The starting design is a 113-residue nanobody (VHH) directed at a fumarylacetoacetase-like C-terminal domain-containing protein. Every structure here is a model, and every gain, loss or tie is a computed estimate, not a measurement.

Starting nanobody: DVQLVESGGGLVQPGGSLRLSCAASESTFSEDSMAWYRQGPGEQRELVAVIISSGRTGYADSVKGRFTISRDNAKNMVYLLMSNLRPEDTAVYYCNRIGQKPWGQGTQVTVSS

Target: MCALVNNVYCVGRNYQLHAAELGNAVPEEPMIFLKPSHAVVPLDGSVLKLPMDRGSLHFEGELVIQLAEDYAPGKSVDELVKTMALGIDFTLRDVQSVIKEKGHPWTAAKAFKSSAPLTPSITFPGTAKLADMDFTVRKNGEEVQRGNVKDMIFSLQRIIDYIGEHYGLGQGDLIFTGTPAGVGPTESGDVFELYWGDVRLGRCEIG

Here is the predicted structure of the unmutated complex.
């Protein structure tokens, strides 16, 4: 167990190639936001209680890495990361829309209690093999998202270097690396299951 | 110290074609998203085309249908095939990993009207 403060960094817009979509608005650097470590809860079959009365709540399934040692310039992803998981970056979408329009920090929309459910960890297979496997999110038995790191705009190395250079990054820190297409609303009673290939890593039900 | 060398620019008539090349000196090229940018006289540098690790591409509206970005990971090369060139395409063209500095010298493309 980590006895130190663990940061939870999140990368926005890492799977959407906007230049192909109409605007040549591909971000030139990773968009980083935070969730507090207290937002992380087990994605292990338990029932999650989320704010269902603050507008639409959306799921965003993500590959999550954890640093096994402190960052230093020149260290590779394979040196720094030994475990990974899948997680859900729950987002209060209506709140987010309002605060984006005002140019306000995303804390209210992204950093609320239980907003970062996380599966049990598995061994990080190494960057050479990471693209061999898709991760998927199933909602009520239906696949709603499918992702692969080869579709990321910013690679894991670019993300780690960016965060380490600008904000700091150390042992025990988590990075939610972005969400693929297929995000959508969450309702009470929904069941989410997160898969690494054919292996279910975690499950939760929304209360 | 990553070096990116652009080449293939030149003087071309409107409607002509050019193929720009970008050679990367090293490394994790195949994992990175690569892009071409351009900067016209007195203008800010703008993104022209992008290609990600999976090979998916994106283009600025001004070049869509006329330019094609591609990559050869075995040779650490990125290309920009420019067709049906217009005077508005006159610029210095730069290649880089998205968001990375420093910039190379670029390669000048001049479309003579």
């Amino acid at each position: 167990m980590c006895a130190l403060v663990n940061n939870v960094y999140c990368v926005g817009r890492n799977y959407q190639l906007h230049a192909a979509e109409l605007g040549n608005a591909v971000p030139e650097e990773p968009m980083i936001f935070l969730k507090p470590s207290h937002a992380v809860v087990p994605l292990d079959g338990s029932v999650l209680k989320l704010p269902m009365d603050r507008g639409s709540l959306h799921f965003e399934g993500e590959l999550v890495i954890q640093l096994a040692e402190d960052y230093a310039p020149g260290k590779s992803v394979d040196e720094l990361v030994k475990t990974m998981a899948l997680g859900i970056d729950f987002t209060l979408r209506d709140v987010q829309s309002v605060i984006k329009e005002k140019g306000h920090p995303w804390t209210a929309a992204k950093a609320f209690k239980s907003s970062a459910p996380l599966t049990p960890s598995i061994t990080f297979p190494g960057t050479a093999k990471l693209a061999d496997m898709d991760f998927t999110v199933r909602k009520n038995g239906e696949e709603v998202q499918r992702g692969n790191v080869k579709d990321m705009i910013f690679s894991l190395q670019r993300i780690i270097d960016y965060i380490g250079e600008h904000y700091g990054l150390g042992q025990g820190d988590l990075i939610f690396t972005g969400t693929p297409a297929g995000v959508g609303p969450t309702e009470s009673g929904d069941v989410f299951e997160l898969y690494w290939g054919d292996v279910r890593l975690g499950r939760c039900e929304i209360g | 110290d990553v070096q990116l060398v652009e080449s293939g620019g030149g003087l071309v008539q409107p409607g002509g074609s050019l193929r720009l090349s970008c050679a990367a000196s090293e490394s994790t090229f195949s994992e990175d998203s690569m892009a071409w940018y351009r900067q016209g006289p007195g203008e800010q540098r703008e993104l022209v085309a992008v290609i990600i690790s999976s090979g998916r591409t994106g283009y600025a509206d001004s070049v869509k249908g006329r330019f094609t970005i591609s990559r050869d990971n075995a040779k650490n090369m990125v290309y920009l095939l420019m067709s049906n060139l217009r005077p508005e395409d006159t610029a210095v063209y730069y290649c880089n990993r998205i968001g990375q500095k420093p910039w190379g010298q670029g390669t000048q493309v001049t479309v003579s009207s």

Residues are numbered sequentially along each chain, not by an antibody scheme. The nanobody sits across target residues K150 to R158, a mix of helix and loop. In CDR1, D32 hydrogen-bonds to the target's S155, and S33 to the backbone of its I153. In CDR2, V50, I52 and S53 rest against the target's L17, D151 and K150, respectively, while S54 hydrogen-bonds to the K150 backbone and to D151. In CDR3, I98 lies against the target's E28 and F154, and its backbone bonds to R158. Framework residue L47 meets the target's V26. Each round applies substitutions to the best design so far, called the parent.

Round 1 makes I52L, S53R, R97G and I98L, and the nanobody is predicted to bind far less strongly. The model cannot place it reliably, so there are no new contacts to read. Leucine branches differently from isoleucine and may fit poorly where I52 and I98 meet the target, while glycine at 97 could loosen CDR3. The changes arrive together, so none can be singled out, and the parent stays.

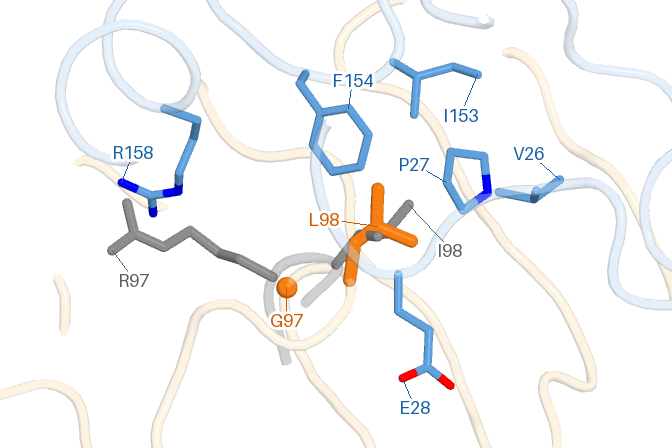
I98L and R97G near target E28, F154 and R158, with old side chains in gray, new ones in orange and target residues in blue. Only one of the repeated predictions is pictured each time, with dashes for its possible hydrogen bonds; a bond that most other predictions lack is treated as absent in the text.

In round 2, E31Y with Y59V is predicted to make a better binder than the parent. The binder's E31 only grazes the target's T127 and S155, whereas Y31 settles against the helical residue T127. V59 remains peripheral, brushing the target's A19 and L22, and I98 gains contact with target V26. The broad tyrosine ring is a plausible source of the gain, although it is not tested alone. Both substitutions are carried forward.

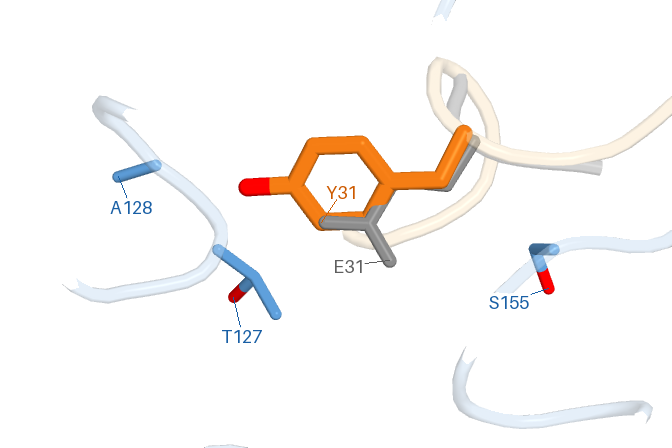
E31Y beside target T127, A128 and S155.

Round 3 tries G58A and Q100E, and modelled binding moves downward. Locally, both look attractive: A58 nestles against the target's A19 and L22, which glycine hardly reaches, and E100 turns a hydrogen bond with target R158 into a salt bridge. Elsewhere, some contacts form, but the binder's Y31, V50 and S53 lose their packing against T127, L17 and K150. The nanobody may be shifting as a whole, which is why it pays to look beyond the substituted residues. Neither change is kept.

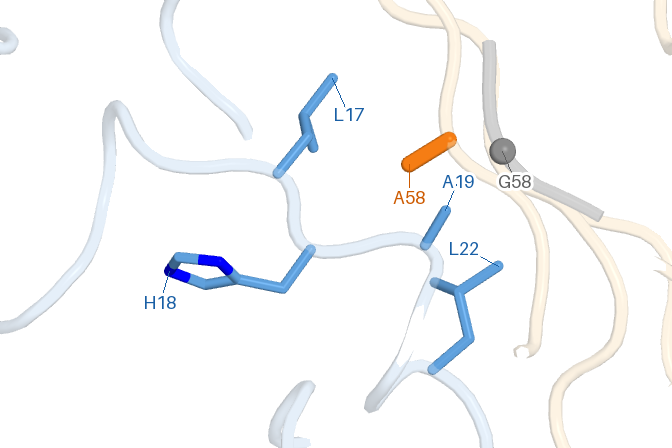
G58A beside target L17, A19 and L22.

With S54R and Q100Y in round 4, the nanobody is expected to bind less strongly. R54 keeps the backbone bond to the target's K150 and forms a salt bridge with D151, but it also brings positive charge close to that lysine. Y100 leans on target R158 without the hydrogen bond glutamine makes. The binder's Y31 again leaves T127, and I98 loses its backbone bond to R158, though G99 picks one up. Repulsion and lost packing may outweigh the new salt bridge, and the parent stands.

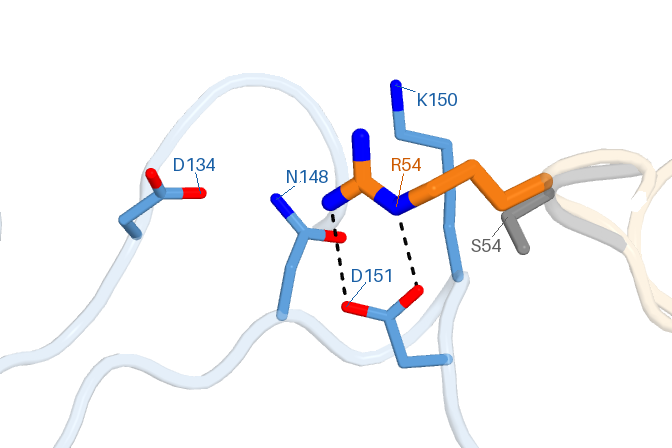
S54R beside target K150 and D151.

Round 5 combines Y31R, S53T, S54E and G99N, which are predicted to leave a much poorer binder. No dependable placement emerges. The set removes the ring on the target's T127, replaces both serines at K150, and adds a side chain to G99, which skims the target's E28 and R158. Any of these could be responsible, and all are dropped.

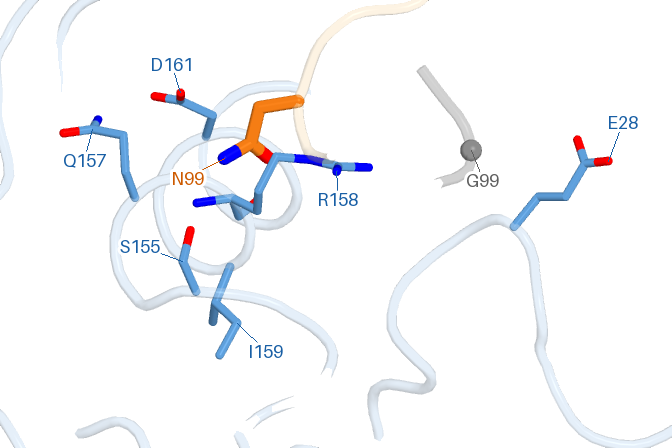
G99N near target E28 and R158, with the variant laid onto the earlier design's pose.

After S53G, S54D, I98H and G99A in round 6, computed binding falls steeply, again without a trustworthy complex. Histidine is a polar replacement for an isoleucine lying against the target's hydrophobic V26 and F154. Aspartate at 54 would put a negative charge beside target D151, and glycine at 53 leaves no side chain to meet K150. These are possible explanations only. The parent is unchanged.

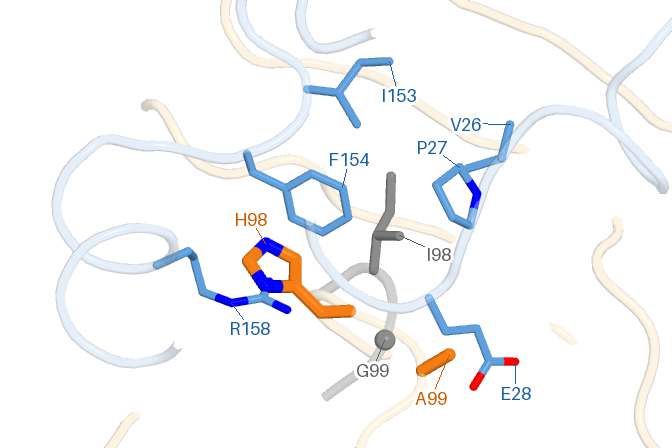
I98H and G99A near target V26, F154 and R158, with the variant laid onto the earlier design's pose.

Round 7 makes Y31K and G99S, and the nanobody is predicted to bind far more weakly. Its position on the target becomes uncertain. Lysine cannot offer T127 the flat face of a tyrosine, and serine may restrict a CDR3 backbone that needs glycine's freedom. Both positions also change in round 5, so their effects remain entangled. The pair is discarded.

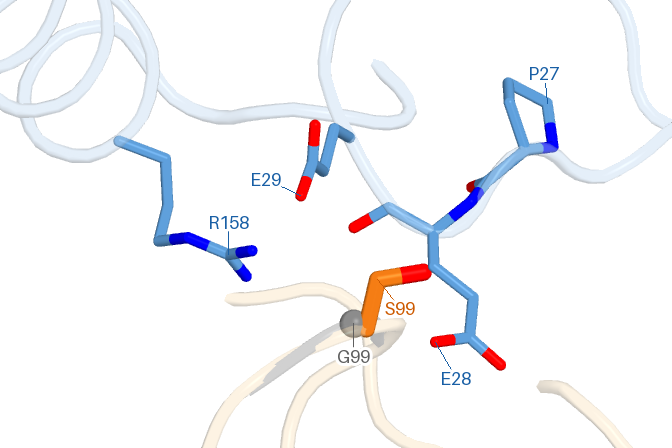
G99S near target E28 and R158, with the variant laid onto the earlier design's pose.

In round 8, Y31E, D32N, I52T and V59Y are expected to give a much poorer binder, and the model finds no convincing fit. Notice that Y31E and V59Y simply undo round 2, leaving the starting design plus D32N and I52T. Since the starting design does dock, suspicion falls on neutralizing the aspartate that bonds to target S155, on shrinking the residue against D151, or on both. Nothing is carried forward.

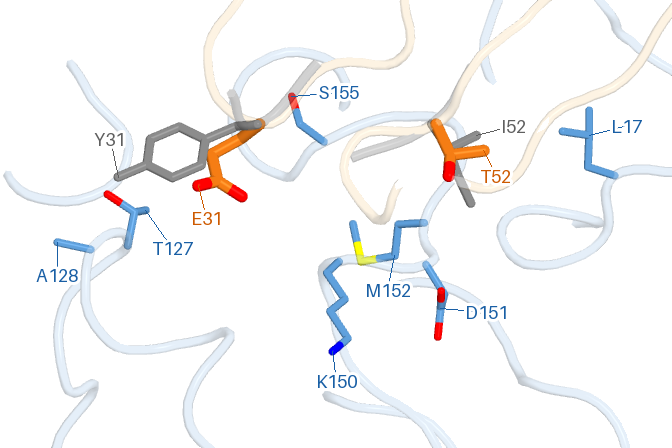
I52T and Y31E near target D151, T127 and S155, with the variant laid onto the earlier design's pose.

Round 9 brings Y31S, S33N, T57L and Q100E, and modelled binding drops sharply. The complex is too uncertain to inspect. Serine at 31 gives up the ring on the target's T127, and asparagine at 33 may be too long to reproduce serine's bond to the I153 backbone. The binder's T57 has only a glancing contact with target L17, and Q100E still allows docking in round 3, so CDR1 is the likelier trouble spot. The parent stays.

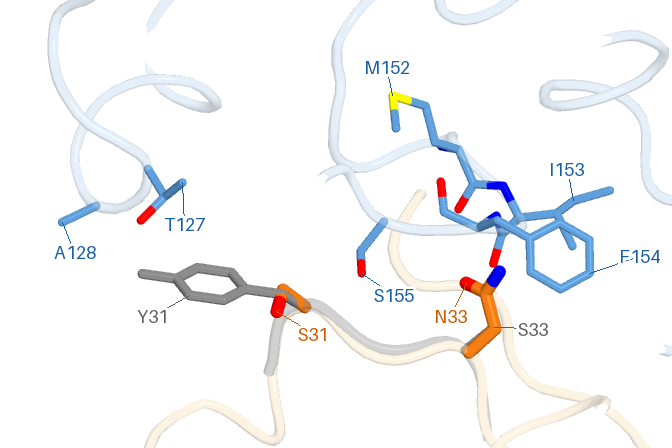
S33N and Y31S near target I153 and T127, with the variant laid onto the earlier design's pose.

With I52T and S53R in round 10, the nanobody is predicted to bind about as strongly as the parent. T52 still rests on the target's D151, and R53 lies along K150 while bonding to it backbone to backbone. The binder's S33 gains contacts with M152 and I153, while I98 loses V26. Both substitutions appear earlier in heavy losses, yet here they are tolerated, a reminder not to blame every member of a losing set. The tie leaves the parent in place.

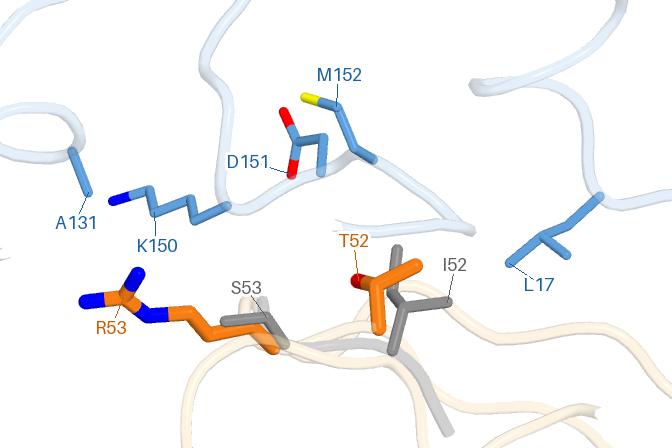
I52T and S53R beside target K150 and D151.

Round 11 pairs I52T with G99S, which is predicted to make a far poorer binder with no reliable docking. Because T52 is tolerated in round 10, the comparison points toward G99S, although R53 could have been compensating there. The binder's G99 makes only faint contact with the target, so its value may lie in the loop shape it permits. Both changes are set aside.

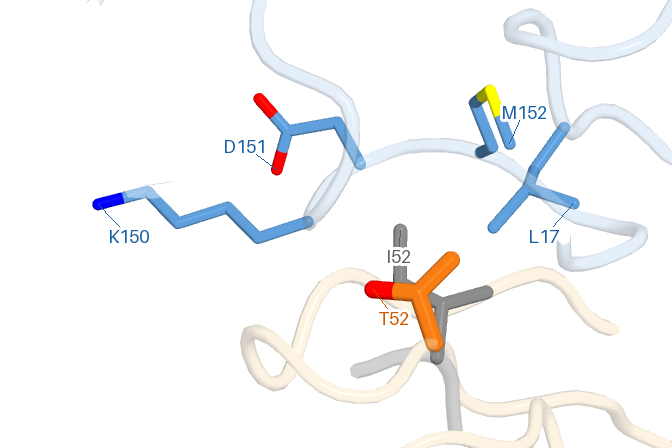
I52T near target L17 and D151.

Round 12 introduces F29Y, I52K, S53Y and R97V, and computed binding moves upward. The binder's F29 has no steady contact, but Y29 reaches the target's A128. K52 lies against L17 and D151 and hydrogen-bonds to the backbones of Y15 and D151: lysine offers a hydrocarbon stem for packing and a tip that can bond to carbonyl oxygens, which isoleucine cannot. Y53 keeps the contact with K150. V97 sits against target R158, which R97 scarcely meets, and removing a like charge there may help.

The binder's Y31 also gains hydrogen bonds to the backbones of T127 and A128 and contact with A131, while I98 loses V26 and its bond to R158. The credit belongs to the whole set, which becomes the new parent.

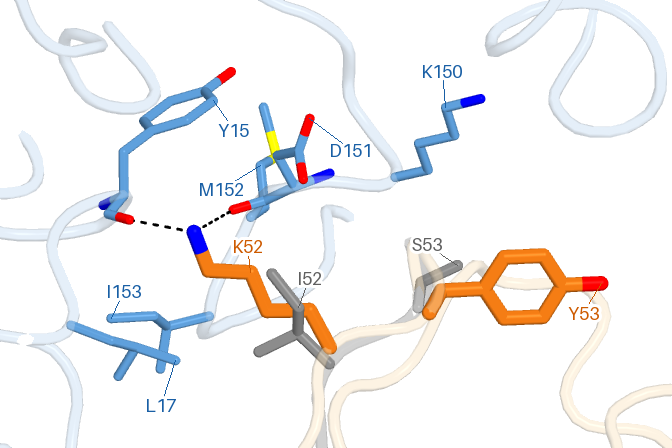
I52K and S53Y beside target Y15, L17, K150 and D151.

With S54R and I98V in round 13, the nanobody is expected to bind far less strongly, and its placement is no longer dependable. The parent's I98 lies against the target's I153 and F154, a hydrophobic patch that the shorter valine may underfill. R54 could again crowd target K150 with like charge, now with the binder's K52 nearby too. Neither is retained.

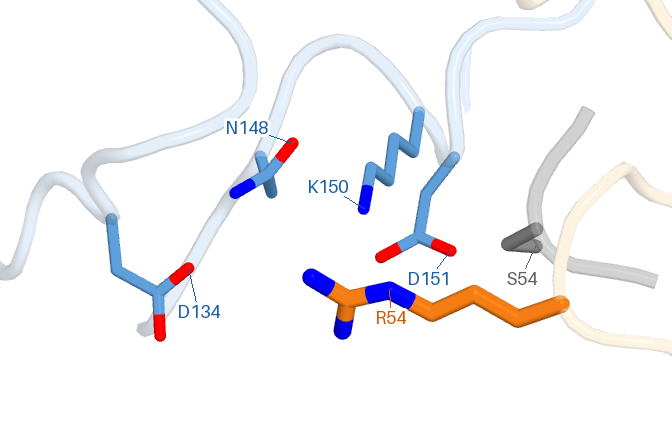
S54R near target K150 and D151.

In round 14, D32H, Y53S, S54R and G99S are predicted to leave a much poorer binder, with no credible complex. The parent's D32 now forms a salt bridge with target R158 alongside its bond to S155, and histidine lacks the negative charge for that. The set also removes the ring at K150 and repeats two substitutions seen only in losing designs, so the cause cannot be assigned. The parent holds.

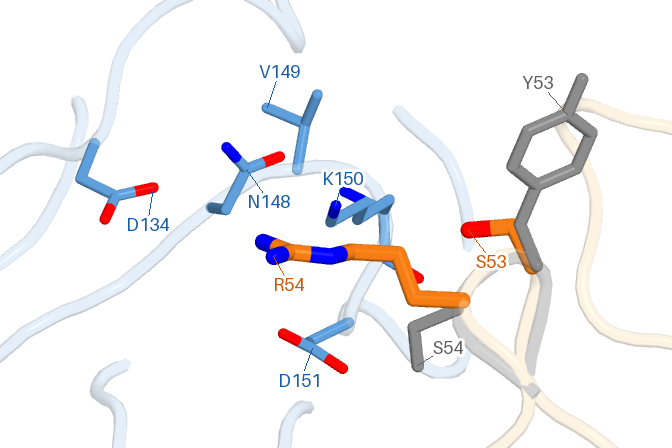
S54R and Y53S near target K150 and D151, with the variant laid onto the earlier design's pose.

After D32E and Y53H in round 15, modelled binding declines. E32 keeps the hydrogen bond to the target's S155, but only leans on R158 without forming the salt bridge. H53 still meets K150 and bonds to its backbone. Meanwhile, the binder's Y31 loses its packing on T127 and its bonds to T127 and A128. Glutamate's extra carbon may displace the neighboring tyrosine, so conserving charge need not conserve fit. The pair is not kept.

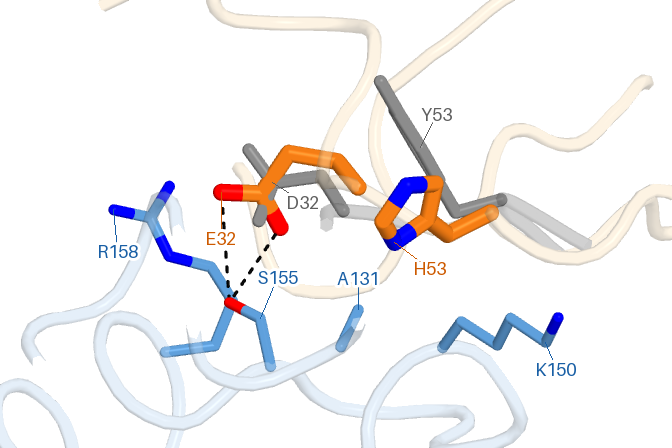
D32E and Y53H beside target S155, R158 and K150.

Round 16 makes E26A and R56H, and the nanobody is predicted to bind more strongly. Binder position 26 has no steady target contact before or after. At 56, arginine's packing and salt bridge with target D151 give way to a hydrogen bond from histidine. Elsewhere, the binder's Y29 gains contact with T127, and L47 bonds backbone to backbone with target G23. The local contacts do not explain the gain, though a small overall resettling might. Both substitutions are kept.

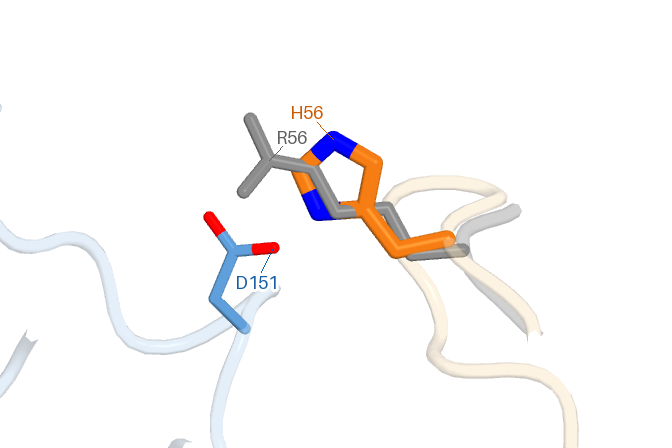
R56H beside target D151.

The round 16 design is the best overall, with a confidently modelled interface and predicted binding far better than the start. It carries E26A, F29Y, E31Y, I52K, S53Y, R56H, Y59V and R97V.

Final nanobody: DVQLVESGGGLVQPGGSLRLSCAASASTYSYDSMAWYRQGPGEQRELVAVIKYSGHTGVADSVKGRFTISRDNAKNMVYLLMSNLRPEDTAVYYCNVIGQKPWGQGTQVTVSS

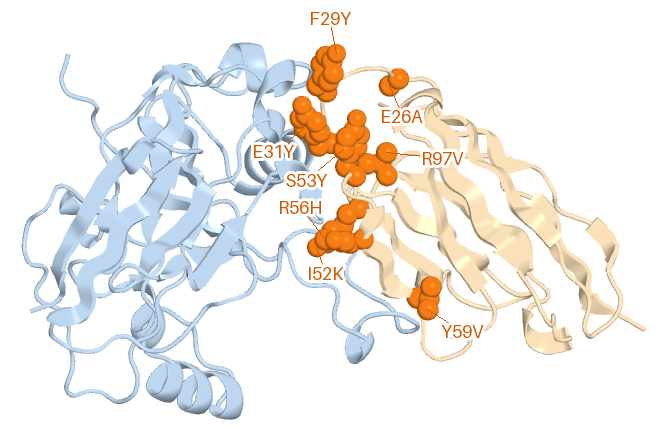
The whole final complex, with the target in pale blue, the nanobody in pale orange and the side chains that differ from the start as orange spheres.

The predictions favor a binder that grips the target from K150 to R158 and extends onto the helix at T127 to A131. In CDR1, that means tyrosines at 29 and 31 against the helix, aspartate at 32 for S155 and R158, and a small serine at 33 bonding to the M152 and I153 backbone. In CDR2, they favor lysine at 52 reaching the Y15 and D151 backbones, tyrosine at 53 along K150, and serine at 54 and histidine at 56 bonding to D151. In CDR3, they favor an uncharged valine at 97 beside R158, isoleucine at 98 on I153 and F154, and glycine at 99. The binder's L47, V50 and A60 supply hydrophobic contact with the target's L17 and L22.

The predictions disfavor charged residues at binder position 54, replacements for Y31, D32 or I98, and any side chain at 99, though each warning comes from combined substitutions. They also give no reason to chase salt bridges for their own sake: the designs that add one at 54 or 100 lose the Y31 contact with the target helix and are predicted to bind more weakly.